The target was the UPF0346 protein AMD00_10415 from Bacillales: MNQSFYSYVQTFRGGGKNDEKSMFAEAAFHDHSFPKQSTDFHILSRYIEEKVDEEMSARVFDELWYLYELKYN

The starting antibody Fv, numbered sequentially along each chain, was: VH: QVQLQQSGAEVKKPGESLKISCEASGYDFNSSFIGWVRQMPGKGLEWMGIIYPGDSETRYSPPFQGQVTITADRSITTAYLEWSSLKASDTAMYYCARHDFEQPFKGLDPWGQGTLVTVSS VL: DIQMTQSPDSLAVSLGERATINCESSQTLLNSARNKNYLAWYQQKPGQPPKLLISWGSTRESGVPDRFSGSGSGTSFTLTISSLQAEDVAVYYCQQTLSTIATFGQGTRLEIK

Backbone model:
Amino acid sequence: MNQSFYSYVQTFRGGGKNDEKSMFAEAAFHDHSFPKQSTDFHILSRYIEEKVDEEMSARVFDELWYLYELKYN
Amino acid sequence: QVQLQQSGAEVKKPGESLKISCEASGYDFNSSFIGWVRQMPGKGLEWMGIIYPGDSETRYSPPFQGQVTITADRSITTAYLEWSSLKASDTAMYYCARHDFEQPFKGLDPWGQGTLVTVSS
Amino acid sequence: DIQMTQSPDSLAVSLGERATINCESSQTLLNSARNKNYLAWYQQKPGQPPKLLISWGSTRESGVPDRFSGSGSGTSFTLTISSLQAEDVAVYYCQQTLSTIATFGQGTRLEIK
């Protein structure tokens, strides 16, 4: 499967303001600099750490990444 | 408190099917992962595979792909490991273990008590 | 798959002495952005399931005595028991936690000399 992490994350949009994964997805959608083609954990993890966005926290990223890897790796 | 209770020991013959269980309690079953680990007599730990009960997605280590099936039943908070046709080489202790959805890189805690499966003619 | 290799396979150490167990991975386990290594250590005593000792390469789990420490980074890791006690007789395993295929090392049997 050749789905990027960004594409997977977008499937979480529309969940509401109390859903942290949905909020992450919305923030990523509006982030024009997000690495949309990447499937690389280290590239994405570094991006999240350097971005320092409260709605794209490292903790929520880890949850989404683990689900992504489980499904597509 | 978080607990994993496994089904009891099994004595089987080659060719028979078997399904062993791992019942979870004390946490939100849909929000954690359950992994299965084999330990053959006198040998080390082998990662078999993992399930996310929230959506039933699974991933197997290559030696176990197609050899076993991992499933979960959310209504009774139980994960399963199943063989359609046991071999003598399946004789081992089988553990289930959990890791926290929010800290998936932390490691496995807790572990079930183990289910001894003996397969002999 | 990430391969994990432990050394030695077995080790005998006198009471009160230092025990050192090594673990090597075929790929880096370091997330350099976070300075975290995705490596766990387990203790398994006879007749018991494994017990998580160390997370993220160096973080002791609750209830684990401070004589246990984890160190190393990247591809090379060490579990150290600074003053061996009788109850430390066990098999010790490392595990990489970076992948959902979370492979273990082959184990190191620790005994009292």

All structures and binding outcomes reported here were computed, and none was measured.

## Mutant 1

Light A33L replaced a CDR-L1 alanine that lay against the target's Arg46 and Glu49. Under this mutation, interaction was predicted to be disfavoured. Leucine kept both contacts and reached target Glu50, but a larger hydrophobic group probably suited this charged surface poorly.

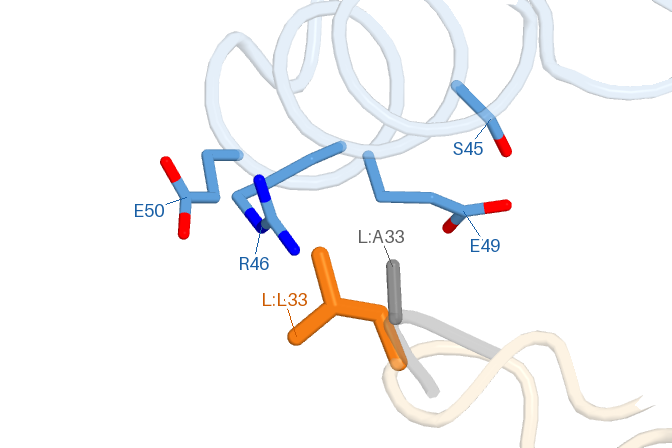
Light A33L beside target Arg46, Glu49 and Glu50, with the old side chain in gray, the new in orange and target residues in blue. Here and below, any dashes link polar atoms that lie close in one sampled model; the description keeps to bonds found in a majority of the models.

## Mutant 2

Light S32Y removed a serine hydrogen-bonded to target Arg46. It seemed to leave predicted affinity about where it was. Tyrosine found no stable partner, which suggested that the bond contributed little.

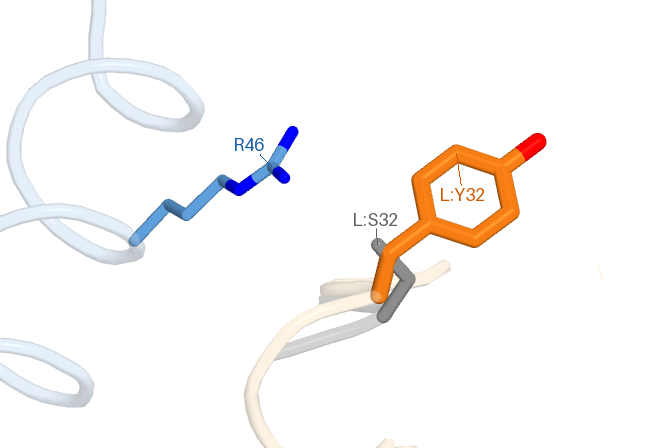
Light S32Y near target Arg46.

## Mutant 3

Heavy F101L changed a CDR-H3 ring touching target Lys21, Glu63 and Leu67, while light T100V changed a CDR-L3 threonine against target Tyr66, Glu69 and Leu70. The mutant was predicted to bind more tightly and became the incumbent. Leucine gave up only Lys21, valine kept every contact, and heavy Arg59 gained hydrogen bonds to the target backbone. Aliphatic groups may have fitted this largely hydrophobic helix face better, though neither mutation was tested alone.

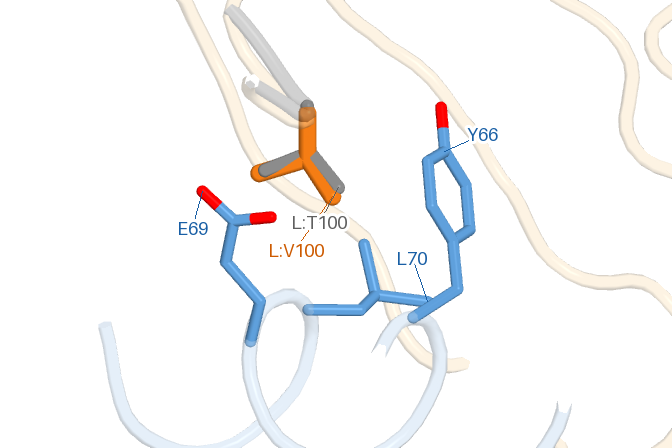
Light T100V against target Tyr66, Glu69 and Leu70.

## Mutant 4

Light S99T altered a serine hydrogen-bonded to target Glu69. Modelled interaction was essentially unaffected, and the incumbent stayed. Threonine only grazed target Tyr66 and Glu69, and heavy Glu57 lost its salt bridge to target Lys71, so neither polar contact appeared essential.

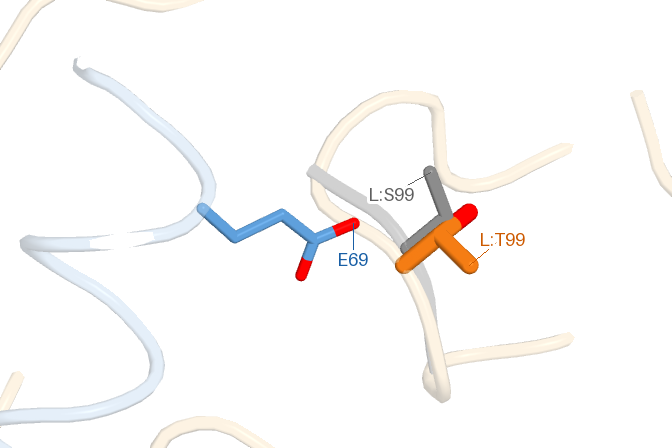
Light S99T near target Glu69.

## Mutant 5

Heavy P104Q and F105I replaced residues resting on target Asp62 and Tyr66, the phenylalanine also reaching Phe41. Light A33F accompanied them, beside target Arg46 and Glu49. Predicted affinity fell far below the incumbent's. No reliable binding geometry emerged, so disrupted CDR-H3 packing and crowding at light position 33 remained conjectures.

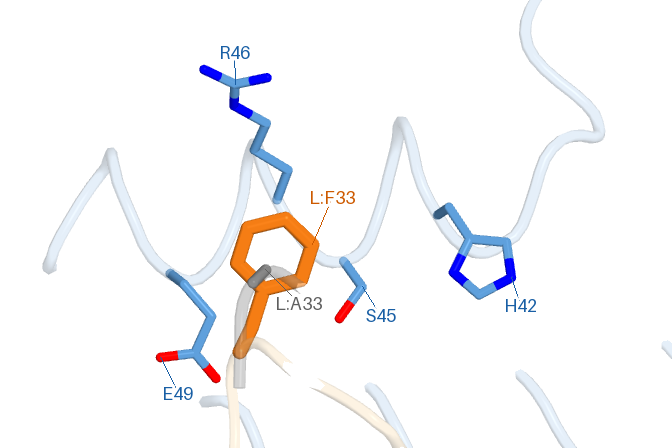
Light A33F with target His42, Ser45, Arg46 and Glu49.

## Mutant 6

Heavy E57T removed a CDR-H2 glutamate that touched target Leu70 and paired with Lys71, while light L98I altered a contact with target Phe41. Mutant and incumbent were predicted to bind about equally, and neither mutation was kept. Isoleucine made only glancing contact. Threonine hydrogen-bonded to target Lys71 and heavy Asp55 took over the salt bridge, perhaps compensating.

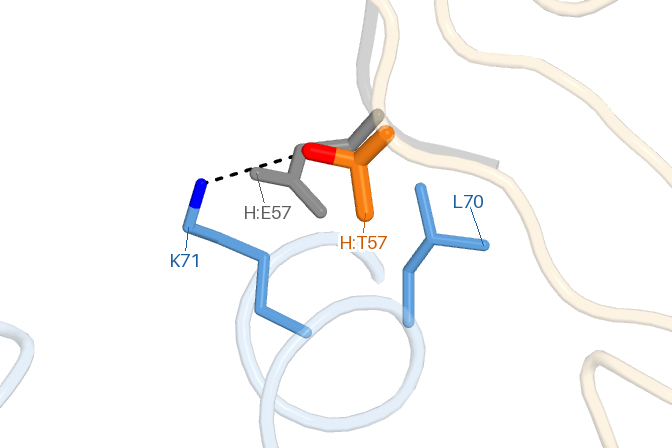
Heavy E57T beside target Leu70 and Lys71.

## Mutant 7

Heavy R59Y replaced an arginine hydrogen-bonded to the target backbone at Glu69, Leu70 and Asn73. Light R34K shortened another, which formed salt bridges with target Glu49 and Asp62. Interaction was predicted to be strongly disfavoured. The complex could not be modelled with confidence, but either site may have needed arginine's reach and multiple hydrogen-bond donors.

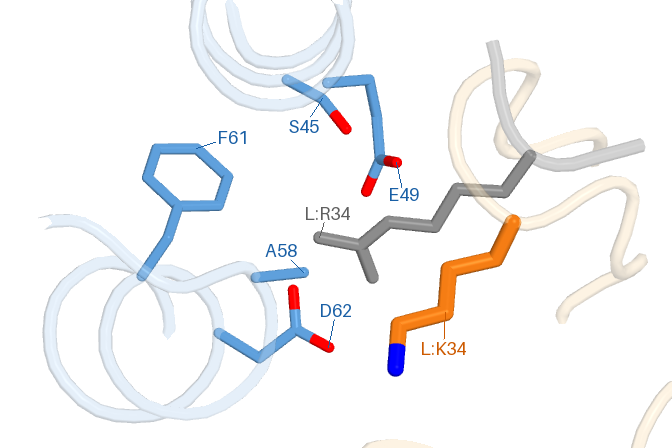
Light R34K near target Glu49 and Asp62, with the mutant laid onto the earlier design's pose.

## Mutant 8

Heavy P104M replaced the proline on target Asp62 and Tyr66, light N31L an asparagine touching target Phe41 and hydrogen-bonded to Ser45, and light A33K the alanine on target Arg46 and Glu49. Together they left predicted affinity much lower. Methionine lost Tyr66, leucine lost the Ser45 bond and lysine lost Arg46, while heavy Phe105 left target Phe41. Losing the rigid proline may have loosened CDR-H3, although the effects could not be separated.

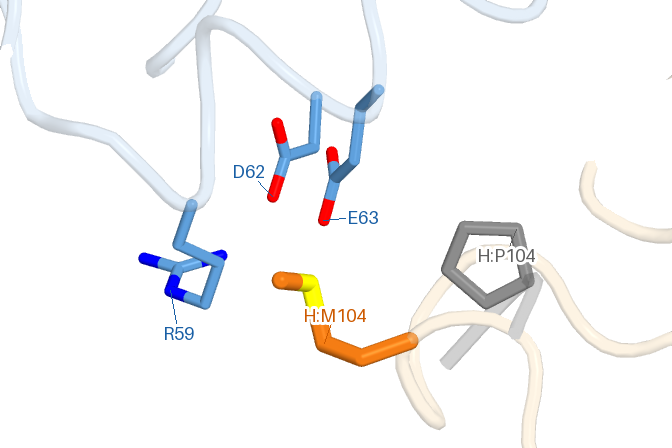
Heavy P104M near target Asp62 and Glu63, with the old binder laid onto the new pose.

## Mutant 9

Heavy L101P replaced the leucine on target Glu63 and Leu67, and light A33L again enlarged the alanine on target Arg46 and Glu49. The mutant was expected to bind far more weakly than the incumbent. Light Leu33 reached target Glu50 as before, while proline lost target Leu67. Since A33L alone had cost less, proline probably added a penalty through lost packing or backbone strain.

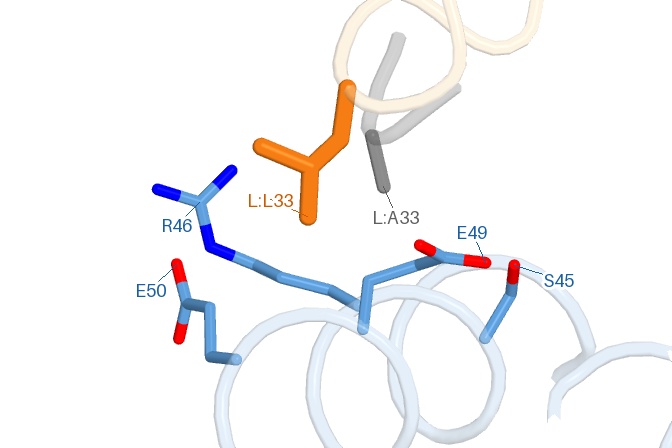
Light A33L beside target Arg46, Glu49 and Glu50.

## Mutant 10

Heavy F33H changed a CDR-H1 ring spanning target Tyr66, Leu67 and Leu70. It came with light L98Y, at target Phe41, and light S99R, at the hydrogen bond to target Glu69. Modelled interaction was disfavoured. Tyrosine kept Phe41 and arginine formed a salt bridge with Glu69, but histidine retained only Tyr66, which heavy Phe105 no longer touched. Added polarity around that target ring may have outweighed the new charge pair.

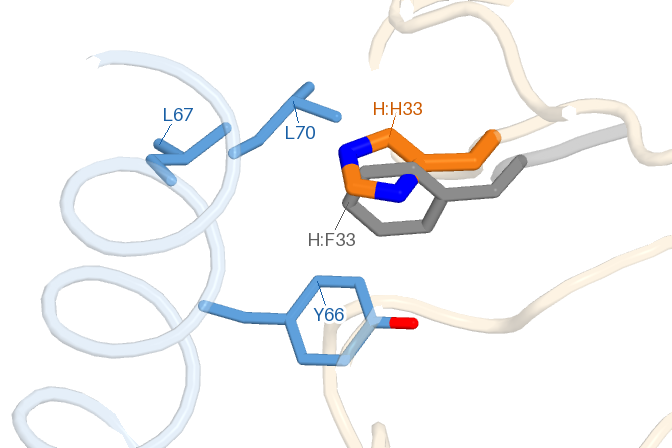
Heavy F33H beside target Tyr66, Leu67 and Leu70.

## Mutant 11

Heavy H99I replaced a histidine that by then only brushed target Tyr66, heavy E102R a glutamate near the like-charged target Glu63, and light S32P the serine bonded to target Arg46. Predicted affinity rose, and all three were carried forward. Isoleucine packed against Tyr66, a plausible hydrophobic gain, though not an isolated one. Arginine exchanged one like-charged neighbour for another, target Arg59, and proline merely skimmed target His42.

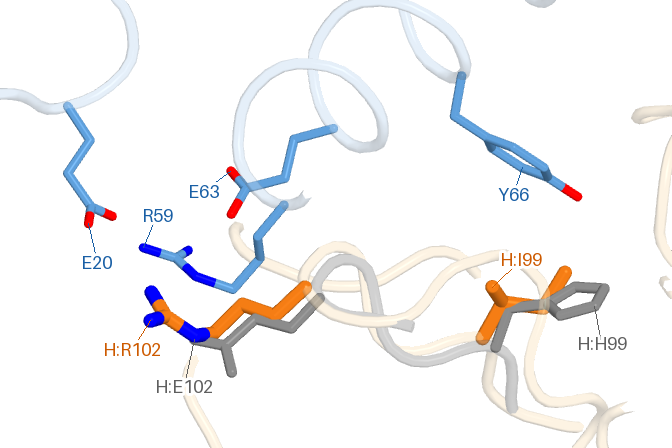
Heavy E102R and H99I with target Arg59, Glu63 and Tyr66.

## Mutant 12

Light R34H removed the arginine that bridged target Glu49 and Asp62 and hydrogen-bonded to the Ala58 backbone. The mutant was predicted to bind more weakly than the incumbent. Histidine touched Ala58 and hydrogen-bonded to Asp62 but formed neither salt bridge, probably being too short and too weakly charged.

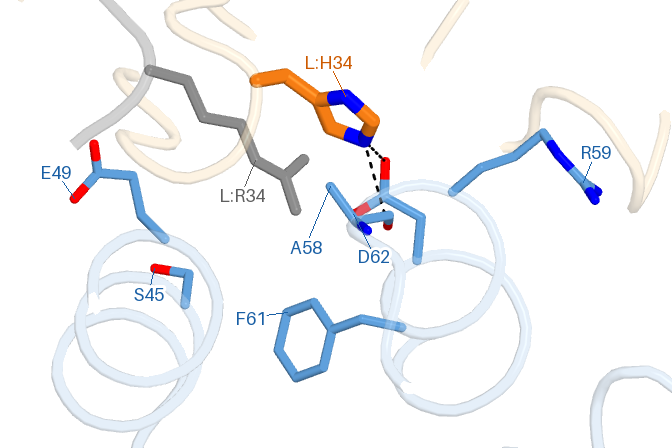
Light R34H among target Glu49, Ala58 and Asp62.

## Mutant 13

Heavy F33L replaced the ring on target Tyr66, Leu67 and Leu70. Interaction was predicted to be favoured, making this the incumbent. Leucine touched only Tyr66, which heavy Leu101 now also reached, while light Val100 lost its backbone bond to target Glu69. The contacts did not readily explain the gain, though a smaller, still nonpolar side chain may have let its neighbours settle around Tyr66.

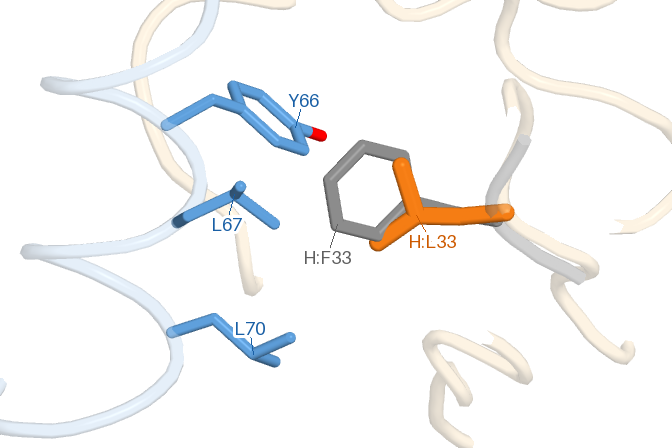
Heavy F33L beside target Tyr66, Leu67 and Leu70.

## Mutant 14

Light V100R replaced the valine against target Tyr66, Glu69 and Leu70. It left computed affinity lower. Arginine kept those contacts and added a hydrogen bond to the backbone of target Asn73, but placing a charge against hydrophobic residues probably cost more than the bond returned.

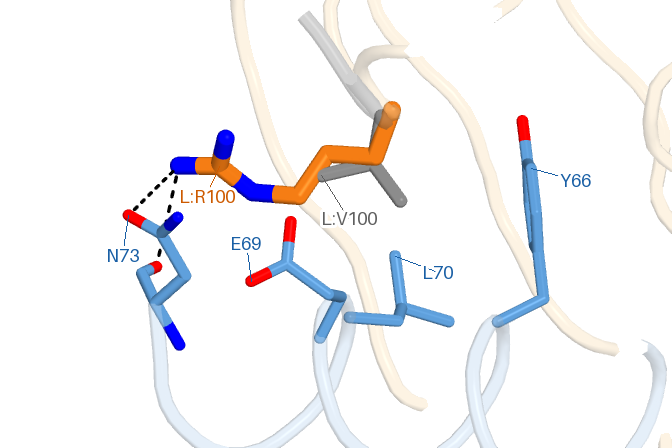
Light V100R with target Tyr66, Glu69, Leu70 and Asn73.

## Mutant 15

Heavy L33F reverted the leucine on target Tyr66. Light P32E replaced the proline skimming target His42, and light A102R an alanine with no persistent contact. The mutant was predicted to bind less tightly than the incumbent. Glutamate found no partner and arginine hydrogen-bonded to target Tyr66. Phenylalanine regained target Leu67 and Leu70, but heavy Leu101 lost Tyr66 and Leu67, consistent with crowding by the restored ring.

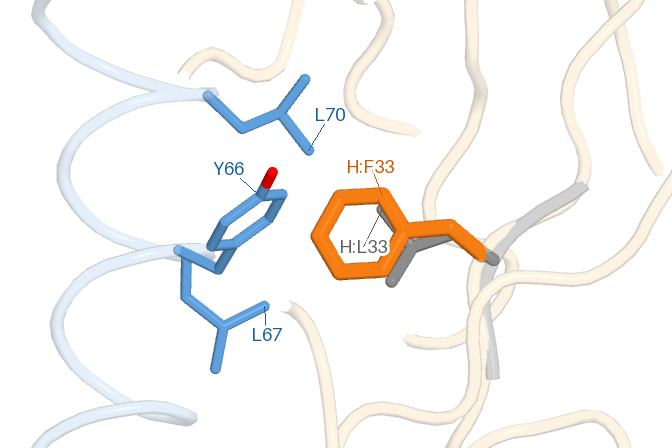
Heavy L33F beside target Tyr66, Leu67 and Leu70.

## Mutant 16

Heavy Y52V and light Y38T removed rings resting on target Leu67 and Phe41, respectively. Predicted interaction was largely unaffected, and the incumbent was retained. Valine met target Leu70 instead, and threonine made no lasting contact. New contacts from heavy Ile50 to target Tyr66, and from CDR-L1 to target His42, may have offset the losses.

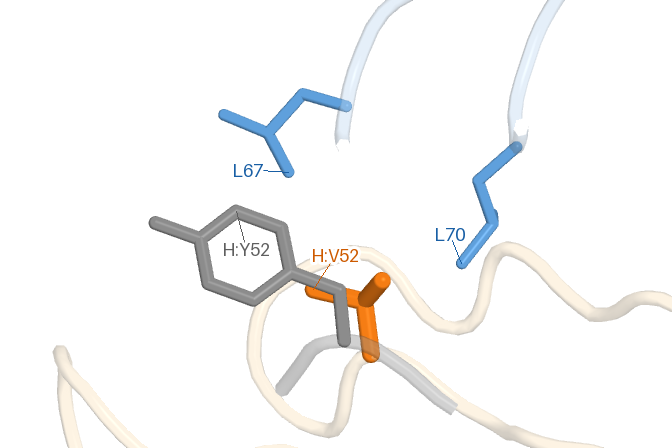
Heavy Y52V near target Leu67 and Leu70.

## Mutant 17

Heavy F105V shrank the ring contacting target Phe41, Asp62 and Tyr66, while light R34G removed the side chain bridging target Glu49 and Asp62. The pair left predicted affinity far lower. Valine held only Tyr66, glycine offered just a backbone hydrogen bond to Glu49, and heavy Pro104 lost its contacts. Hydrophobic and electrostatic anchoring appeared to have weakened together.

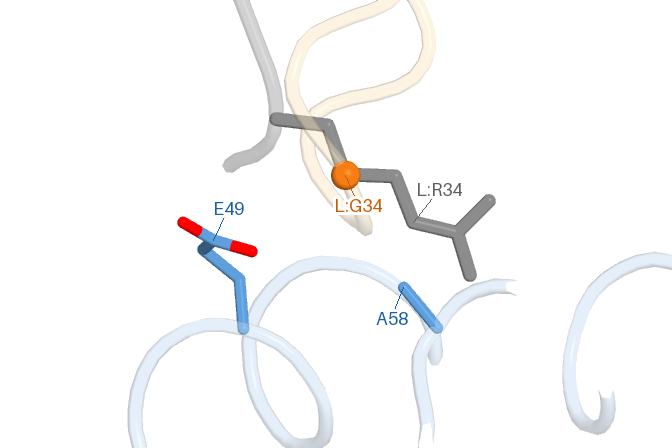
Light R34G near target Glu49 and Ala58, with the old binder laid onto the new pose.

## The final design and the target's preferences

Mutant 13 was best overall, with a confidently modelled interface and far stronger predicted binding than the starting antibody. It carried heavy F33L, H99I, F101L and E102R with light S32P and T100V.

Its sequence was: VH: QVQLQQSGAEVKKPGESLKISCEASGYDFNSSLIGWVRQMPGKGLEWMGIIYPGDSETRYSPPFQGQVTITADRSITTAYLEWSSLKASDTAMYYCARIDLRQPFKGLDPWGQGTLVTVSS VL: DIQMTQSPDSLAVSLGERATINCESSQTLLNPARNKNYLAWYQQKPGQPPKLLISWGSTRESGVPDRFSGSGSGTSFTLTISSLQAEDVAVYYCQQTLSVIATFGQGTRLEIK

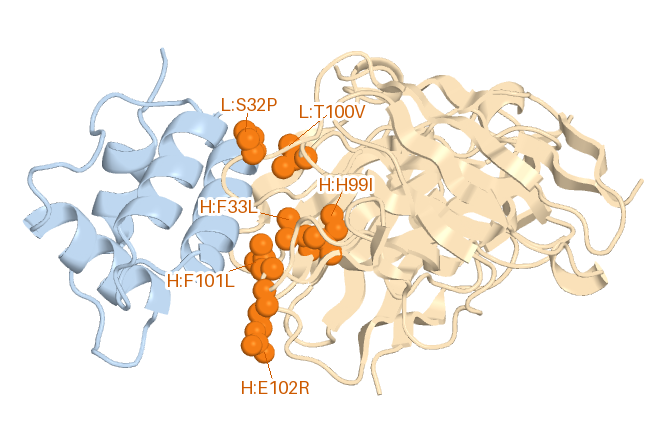
The final complex, with the target in pale blue, the binder in pale orange and side chains differing from the start as orange spheres.

The predictions favoured a close, mostly aliphatic enclosure of target Tyr66 and its neighbours Leu67 and Leu70, supplied by heavy Leu33, Ile99 and Leu101 and light Val100. They also favoured keeping heavy Pro104 and aromatic Phe105, which linked this patch to target Asp62 and Phe41, although both were changed only in combinations. Arginine was preferred at light position 34, between target Glu49 and Asp62, and more tentatively at heavy position 59, against the target's C-terminal backbone.

Light position 32 and heavy position 57 appeared tolerant, as did the two tyrosines at heavy 52 and light 38. The changes to avoid, by these predictions, were bulk at light position 33, charge at light position 100, proline at heavy position 101 and any replacement of light Arg34. Additional contacts alone were no guide to tighter predicted binding.